The target is a GTP cyclohydrolase 1 type 2 homolog from Spirochaetaceae, possibly a single domain of it: MKLKELDKFLRDKLEIANFSFDASLNGIQIACSDKEIKKIGYAVDASLATIKKAAEAGCDMLFVHHGLFWGEPIAIRGPHYDRVKACLDNDMALYACHLPLDAHPVFGNNAQMAQCLGMKGYDMFSEYHGRMIGVKGKLPFPMSVEQVIRLLDFSDASGLRTLEFGKDLCESVGIVSGGAGNDVADAIADGLDLFITGEIYHQNFHEALENKINVIAGGHYQSETFGVKAVMRMVLGELGIEGEFISWPTAL

The starting binder is a 126-residue nanobody: QVQLVESGGGLVQAGGSLRLSCAASGRSLHRYIVGWFRQAPGKEREIVGAIDWGGVFIYYADSVRGRVTISRDYAQNTVYLQMNSLKPEDTAVYYCAAFDPDTLSIKTITKGYDYWGQGTQVTVSS

Here is the predicted structure of the unmutated complex.
Amino acid sequence: MKLKELDKFLRDKLEIANFSFDASLNGIQIACSDKEIKKIGYAVDASLATIKKAAEAGCDMLFVHHGLFWGEPIAIRGPHYDRVKACLDNDMALYACHLPLDAHPVFGNNAQMAQCLGMKGYDMFSEYHGRMIGVKGKLPFPMSVEQVIRLLDFSDASGLRTLEFGKDLCESVGIVSGGAGNDVADAIADGLDLFITGEIYHQNFHEALENKINVIAGGHYQSETFGVKAVMRMVLGELGIEGEFISWPTAL
Amino acid sequence: QVQLVESGGGLVQAGGSLRLSCAASGRSLHRYIVGWFRQAPGKEREIVGAIDWGGVFIYYADSVRGRVTISRDYAQNTVYLQMNSLKPEDTAVYYCAAFDPDTLSIKTITKGYDYWGQGTQVTVSS
């Protein structure tokens, strides 16, 4: 399968067209030559390290949640030049999928975390620019904050932060990956026991305490590994294309 | 560390059915590919099939295709192997295995497993 055909498949599968408001230029950000895509690297972030690691692994494309091109023009110089040059020198495409991979009800970061917790069903949650990005629902049985952290494999995350101001055992949960600490307000409005995100901010402490809600911030990086790994599995299953997850944690 | 425990093995007559279970503890299986393997006396261990926990794909070995079904129960953190139309040749110790793929290919699905259960005996009499 060549890059153009793969792009068409991914745009359809991940519903990229529904997210024209996204600042990320979702899709092909850097092309490759007219060749077959035989191996895909998967990473949270496009950085010099992840690009070089994917090239060393023999990847024909790097699929990322956070790409190099966002709505504002940037000159290709300094570190940006180094990143673009590394892709071109290795004939490796760069493919980005940002908000569609948060919101997707199957492959999205938030849906994948819900599945990891064993949730049988979940609703859309937390509106951003007229689209629901997160998920909410009931845990399969009451769980402590510590049990949830273990199920999501957040115990090893150096960026892990918790606010345990609510119930000892949580039954309802809202999930928004990444830098969505302020969306705790949506979880409070819905009367949820637990809010799960990547990052929380200073003011979120008072809001969570005064409203007696539990918050888990598992790290921006850690909370956004789920989507790219789900895409890797889907692409192997549907297209037979080999994948490699490229790990480069930020501790944030 | 994920810990795997198989159950459901036993003696069954040819043409019969069994359902094997693989219960996991320690971690959610969500990030794992879970495989079923078997080893008959004097033979090498061979894959029966594998499932992505998230349900994105299921793989079956050609030798058992059409006679087995792999499924999962998210709430019980358990994977099942339903075997039908059993033959004496299906007599083996059956193992559940899991790995968290950094590299994902047909080769890694058939050989790349890090965590193994103790196995459960299946005996098919004629």
């Amino acid at each position: 399968m060549k890059l153009k055909e793969l792009d068409k498949f991914l745009r359809d599968k991940l519903e990229i067209a529904n997210f024209s408001f996204d600042a990320s230029l979702n899709g092909i950000q850097i092309a490759c030559s007219d060749k077959e895509i035989k191996k895909i690297g998967y990473a949270v972030d496009a950085s010099l390290a992840t690009i070089k690691k994917a090239a060393e692994a023999g990847c024909d494309m790097l699929f990322v949640h956070h790409g190099l091109f966002w709505g504002e023009p940037i000159a290709i110089r300094g570190p940006h030049y180094d990143r673009v040059k590394a892709c071109l020198d290795n004939d490796m495409a760069l493919y980005a999928c940002h908000l569609p991979l948060d919101a997707h009800p199957v492959f999205g970061n938030n849906a994948q975390m819900a599945q990891c917790l064993g949730m049988k069903g979940y609703d859309m949650f937390s509106e951003y620019h007229g689209r629901m990005i997160g998920v909410k629902g009931k845990l399969p049985f009451p769980m402590s904050v510590e049990q949830v952290i273990r199920l999501l494999d957040f115990s090893d995350a150096s960026g892990l932060r918790t606010l345990e101001f609510g119930k000892d055992l949580c039954e309802s949960v809202g999930i928004v990956s990444g830098g969505a600490g302020n969306d705790v307000a949506d979880a409070i409005a819905d009367g949820l026991d637990l809010f799960i995100t990547g990052e929380i901010y200073h003011q979120n402490f008072h809001e969570a305490l005064e409203n007696k809600i539990n918050v888990i911030a598992g790290g921006h990086y850690q909370s956004e590994t789920f989507g790219v790994k789900a895409v890797m599995r889907m692409v192997l299953g549907e297209l037979g294309i080999e994948g490699e997850f490229i790990s480069w944690p930020t501790a944030l | 560390q994920v810990q795997l425990v198989e159950s459901g093995g036993g003696l069954v007559q040819a043409g019969g059915s069994l359902r094997l279970s693989c219960a996991a503890s320690g971690r959610s299986l969500h990030r794992y590919i879970v495989g079923w393997f078997r080893q008959a006396p004097g033979k090498e261990r061979e894959i029966v099939g594998a499932i992505d926990w998230g349900g994105v794909f299921i793989y079956y070995a050609d030798s058992v295709r059409g006679r087995v079904t792999i499924s999962r129960d998210y709430a019980q953190n358990t994977v099942y192997l339903q075997m039908n139309s059993l033959k004496p040749e299906d007599t083996a110790v059956y193992y559940c295995a899991a790995f968290d793929p950094d590299t994902l290919s047909i080769k890694t699905i058939t050989k790349g497993y890090d965590y193994w259960g103790q196995g459960t005996q299946v005996t098919v009499s004629s």

Numbering is sequential along each chain, without an antibody scheme. All structures and binding outcomes here are computed predictions, and none has been measured experimentally.

The site includes a helical stretch of the target from F226 to G237, a strand from E242 to F245, and nearby surfaces around F107, C116 and D153. Initially, the binder's CDR1 faces C116 and D153, CDR2 lies against F107 and R233, and CDR3 spans helix and strand. Each mutant is made from, and compared with, the best design so far, called the baseline.

## Mutant 1: positions 56 and 105

V56→N with S105→L is predicted to impair binding severely, and no reliable pose emerges. In the baseline, binder V56 rests against target F107, R233 and M234, and S105 against E242. A polar amide may suit the first, largely nonpolar patch poorly, as may leucine beside a glutamate.

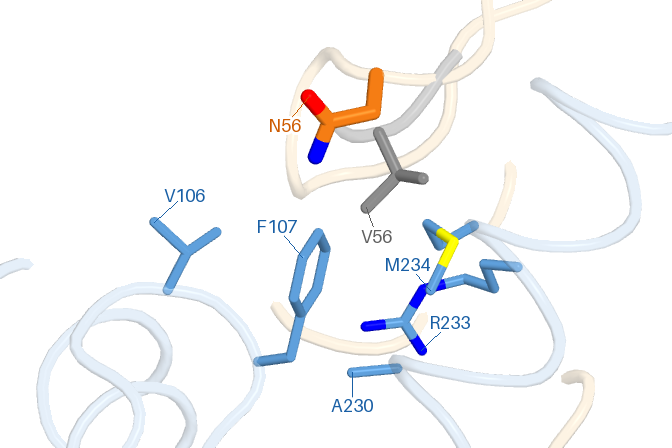
V56→N overlaid on the baseline pose near target F107, R233 and M234, with the old side chain gray, the new one orange and target residues blue. Throughout, dashed lines are the polar contacts of just the one model drawn; the description keeps to bonds found in a majority of the models.

## Mutant 2: position 52

D52→L is predicted to destabilize the complex greatly, leaving the binder's placement uncertain. Binder D52 forms a salt bridge with target R233. Leucine is similarly branched but uncharged, so the lost pairing is a likely cause.

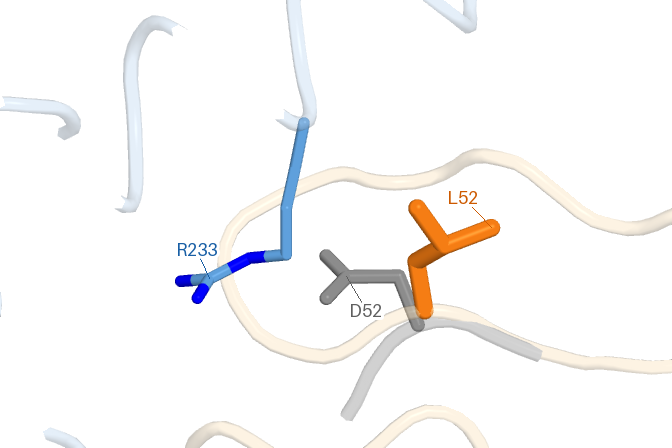
D52→L overlaid on the baseline pose beside target R233.

## Mutant 3: positions 52 and 57

A mutant carrying D52→N and F57→I is predicted to bind far worse and has no dependable pose. Asparagine keeps the size of binder D52 without its charge attraction to target R233, while isoleucine removes the ring lying over target G237. Either loss could be responsible.

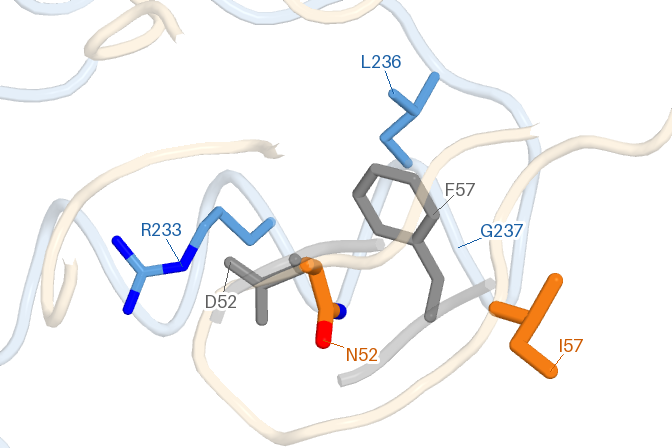
D52→N and F57→I overlaid on the baseline pose with target R233, L236 and G237.

## Mutant 4: position 104

L104→I is predicted to be neutral, and the baseline keeps leucine. Both isomers nestle against target M232, R233 and L236 and form a backbone hydrogen bond with G243. Isoleucine also presses against G243, without evident benefit.

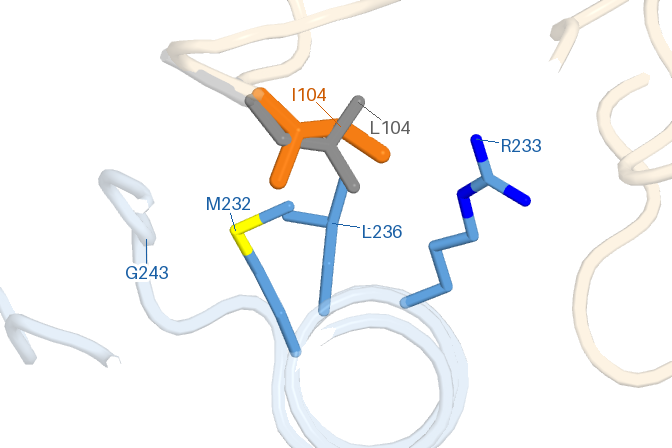
L104→I among target M232, R233, L236 and G243.

## Mutant 5: position 104

L104→F is predicted to improve binding and becomes the baseline. The ring retains the contacts with target M232, R233 and L236, and the backbone bond to G243 survives. Elsewhere, binder H30 gains a hydrogen bond to the backbone of target L151, and the backbone of binder G54 gains one to target Q112. The larger side chain may subtly reseat the nanobody.

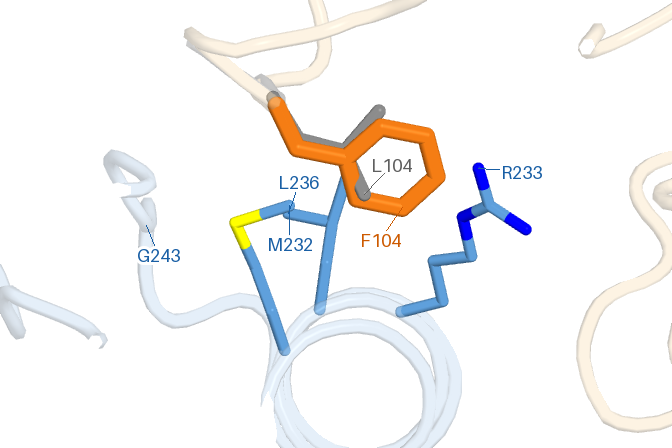
L104→F among target M232, R233, L236 and G243.

## Mutant 6: positions 30 and 102

Together, H30→Y and D102→Y are predicted to be strongly deleterious, with no trustworthy bound arrangement. Binder H30 sits against target C116 and L151, hydrogen bonding to the latter's backbone, while D102 pairs backbone to backbone with target F245. A bulky tyrosine might crowd either position.

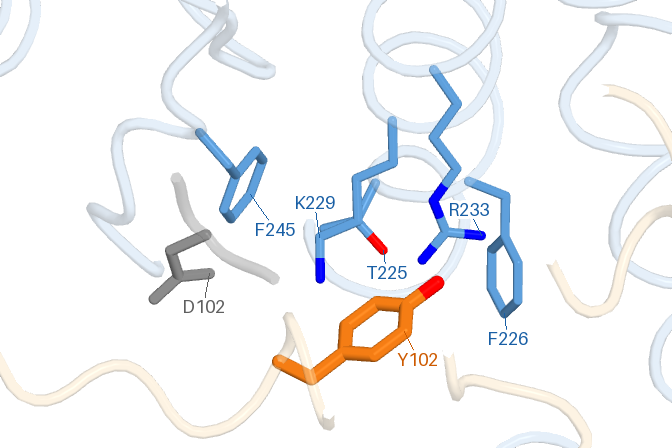
D102→Y overlaid on the baseline pose near target F226, K229, R233 and F245.

## Mutant 7: positions 28, 55 and 104

The combination of S28→G, G55→D and F104→L is predicted to boost binding and is carried forward. Binder S28 only grazed target L151, and G28 brushes R150, L151 and D153. Binder D55 lightly meets target V106 and Q115, where glycine had no lasting contact. The restored L104 keeps the same partners, and binder F57 gains contact with target L236.

This design differs from the start only at 28 and 55, so that pair appears helpful, although neither mutation is isolated.

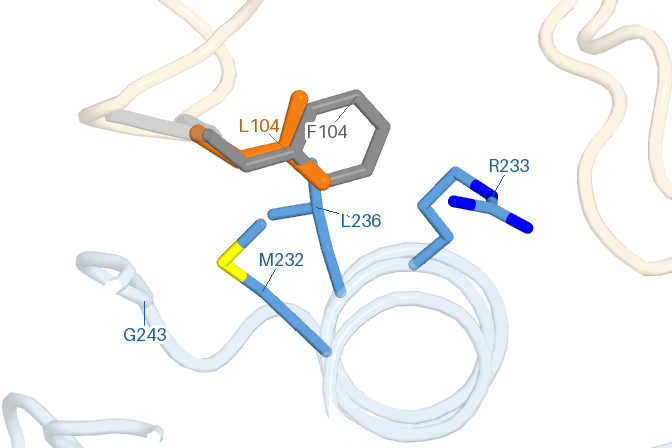
F104→L among target M232, R233, L236 and G243.

## Mutant 8: positions 102 and 109

D102→P with I109→T is predicted to diminish binding sharply, and the binder cannot be placed reliably. Proline lacks an amide hydrogen and constrains the loop, which could disrupt the backbone bond to target F245. Threonine offers target L236 less hydrophobic surface than binder I109 does.

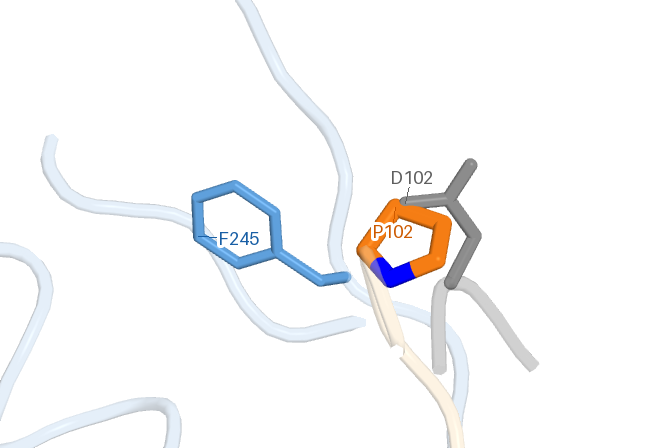
D102→P overlaid on the baseline pose beside target F245.

## Mutant 9: position 57

F57→H alone is predicted to impair binding greatly, giving no convincing pose. Binder F57 covers target R233, L236 and G237. Histidine is also aromatic but smaller and more polar, suggesting that the helix surface left open by glycine prefers a hydrophobic ring.

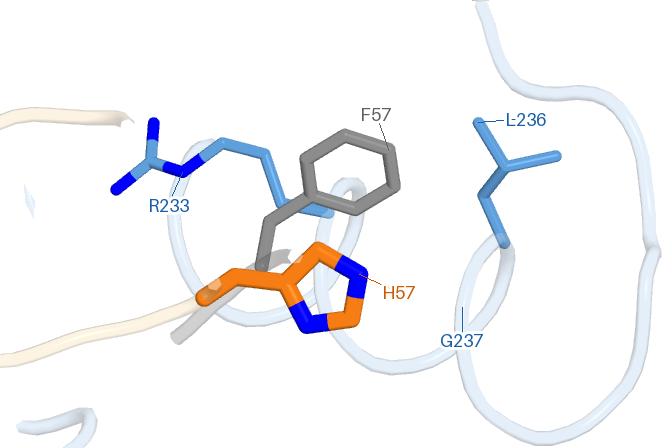
F57→H beside target R233, L236 and G237.

## Mutant 10: positions 27 and 57

With R27→E and F57→M, the nanobody is predicted to bind much worse, and its position is unresolved. Binder R27 forms a salt bridge with target D153, though it also lies near the like-charged R150. Glutamate could relieve that repulsion but would oppose D153. Methionine, meanwhile, replaces the flat ring on the target helix with a flexible chain.

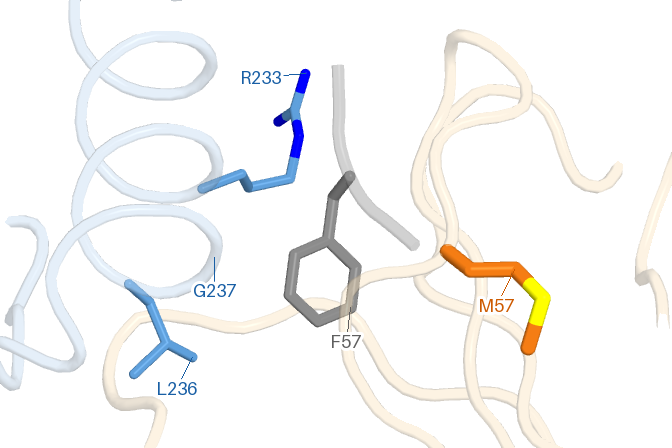
F57→M overlaid on the baseline pose with target R233, L236 and G237.

## Mutant 11: positions 52 and 56

D52→E and V56→G are together predicted to destabilize the complex severely, leaving no credible pose. Glutamate preserves the charge, but its extra length may misalign the bridge to target R233. Glycine removes the side chain touching target F107, A230 and R233, which could alone explain the result.

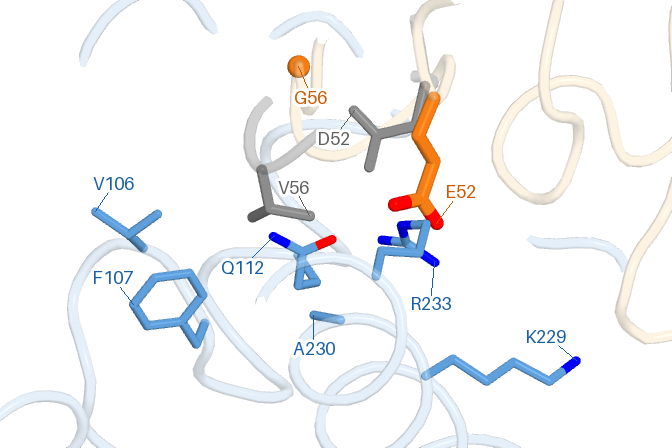
D52→E and V56→G overlaid on the baseline pose near target F107, A230 and R233.

## Mutant 12: positions 30 and 52

Pairing H30→D with D52→S is predicted to be highly deleterious, with no well-defined placement. Binder H30 now lies among target C116, L152, D153 and F226, where aspartate would face nonpolar groups and another acid. Serine at 52 cannot form the salt bridge with target R233.

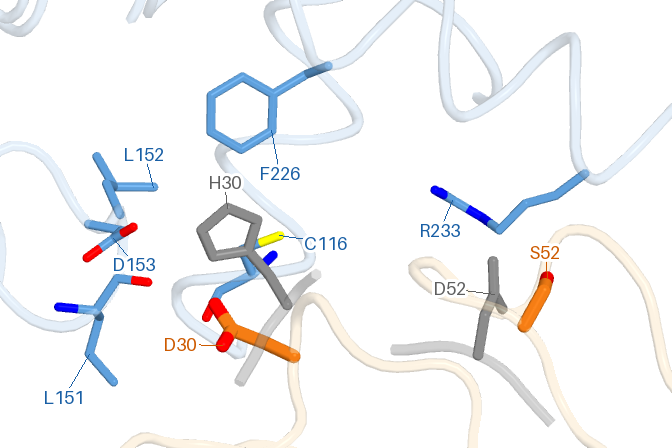
H30→D and D52→S overlaid on the baseline pose near target C116, L152, D153, F226 and R233.

## Mutant 13: position 56

V56→D is predicted to diminish binding drastically, and no dependable complex forms in the model. Binder V56 fits against target F107, A230 and R233. Despite the nearby arginine, burying a carboxylate here probably costs too much, consistent with the earlier mutant containing asparagine at this position.

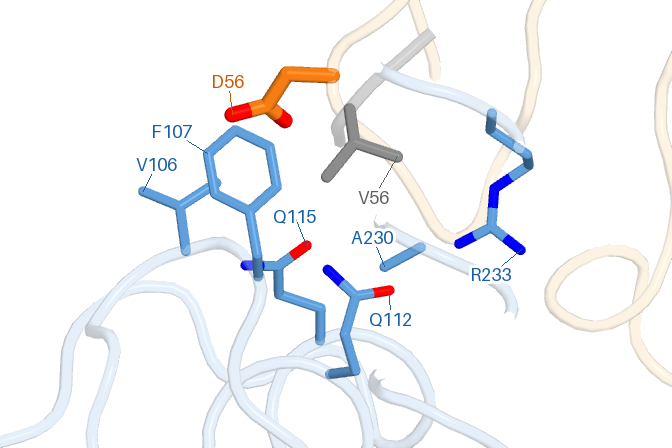
V56→D overlaid on the baseline pose near target F107, A230 and R233.

## Mutant 14: positions 34 and 101

V34→M with P101→A is predicted to stabilize the complex, and both enter the baseline. Before and after, binder residue 34 has no persistent target contact and residue 101 only skims target M232. However, binder I33 now meets target R233, while D102 gains a salt bridge with target K229 and rests against F245. The effect may be indirect, through altered internal packing or a freer CDR3.

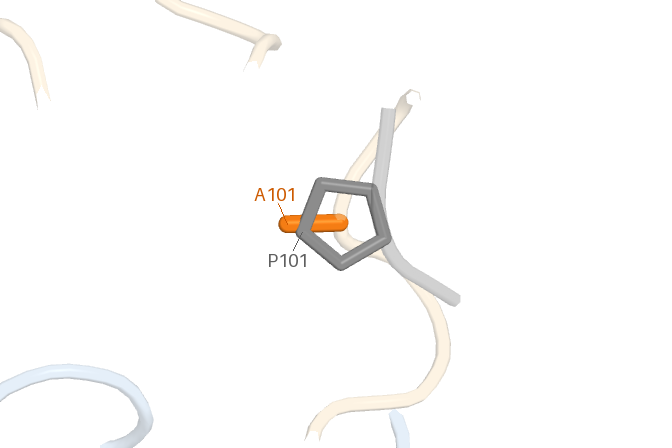
P101→A, with no target residue close enough to be drawn.

## Mutant 15: position 28

G28→R is predicted to impair binding heavily. Where glycine made only glancing contacts, arginine forms a salt bridge with target D153. Yet binder R27 loses its own bridge to that residue, and binder H30 and I33 lose contact with target F226 and R233, respectively. The new arginine seems to compete with its neighbor and shift the interface.

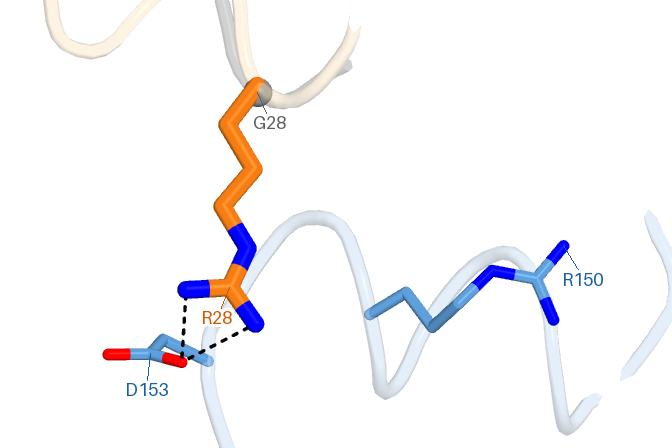
G28→R near target R150 and D153, with the baseline binder overlaid on the new pose.

## Mutant 16: positions 30, 56 and 103

The mutant combining H30→M, V56→F and T103→Q is predicted to bind far worse. Binder M30 keeps target C116 but loses L152, F226 and the hydrogen bond to L151. F56 retains target F107 but trades A230 and R233 for V106, Q112 and Q115, perhaps because it is too large for valine's niche. Q103 settles against target E244, which threonine only grazed. Binder I33 also loses target R233, and G54 its bond to target Q112. No single mutation can be blamed.

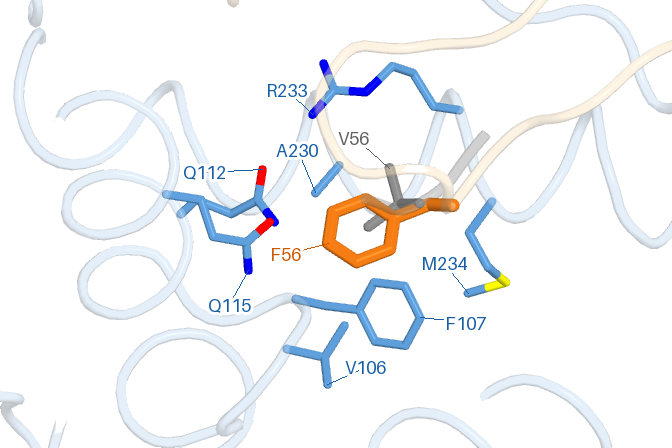
V56→F among target V106, F107, Q112, Q115, A230 and R233.

## Mutant 17: positions 58 and 100

I58→T with D100→L is predicted to be beneficial, and both are retained. Neither position touches the target consistently, before or after. Binder I33 loses target R233, D102 loses its bridge to target K229 and its packing against F245, and R27 approaches the like-charged target R150. These contacts do not explain the gain.

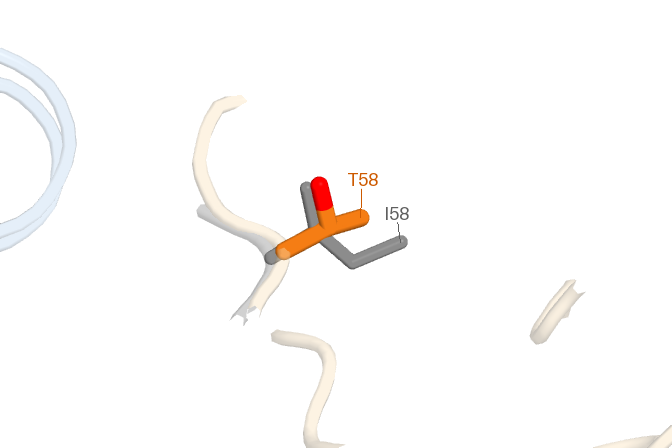
I58→T, with no target residue close enough to be drawn.

## The resulting design

The best design is mutant 17, which carries S28→G, V34→M, G55→D, I58→T, D100→L and P101→A and is predicted to bind far better than the start: QVQLVESGGGLVQAGGSLRLSCAASGRGLHRYIMGWFRQAPGKEREIVGAIDWGDVFTYYADSVRGRVTISRDYAQNTVYLQMNSLKPEDTAVYYCAAFLADTLSIKTITKGYDYWGQGTQVTVSS

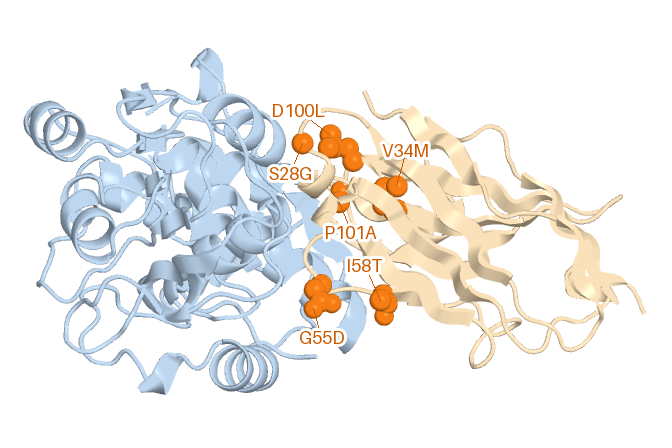
The final complex, with the target pale blue, the binder pale orange and side chains that differ from the start as orange spheres.

The predictions favor preserving the binder's grip around target R233: aspartate at 52 for the salt bridge, a compact hydrophobic residue at 56, and phenylalanine at 57 over target L236 and G237. Binder position 104 accepts leucine, isoleucine or phenylalanine, while the backbones of 102 and 104 pair with the target strand and I109 covers target L236. In CDR1, the favored design keeps histidine at 30 and arginines at 27 and 31 facing target D153, although none of these is tested alone.

The predictions disfavor removing the charge at 52, placing polar residues at 56 or 57, and adding a competing arginine at 28. Tyrosine or proline at 102 is also suspect, on the evidence of combined mutations only. The retained mutations all lie at positions with little or no target contact, so the predictions favor keeping the central contacts and varying the residues around them.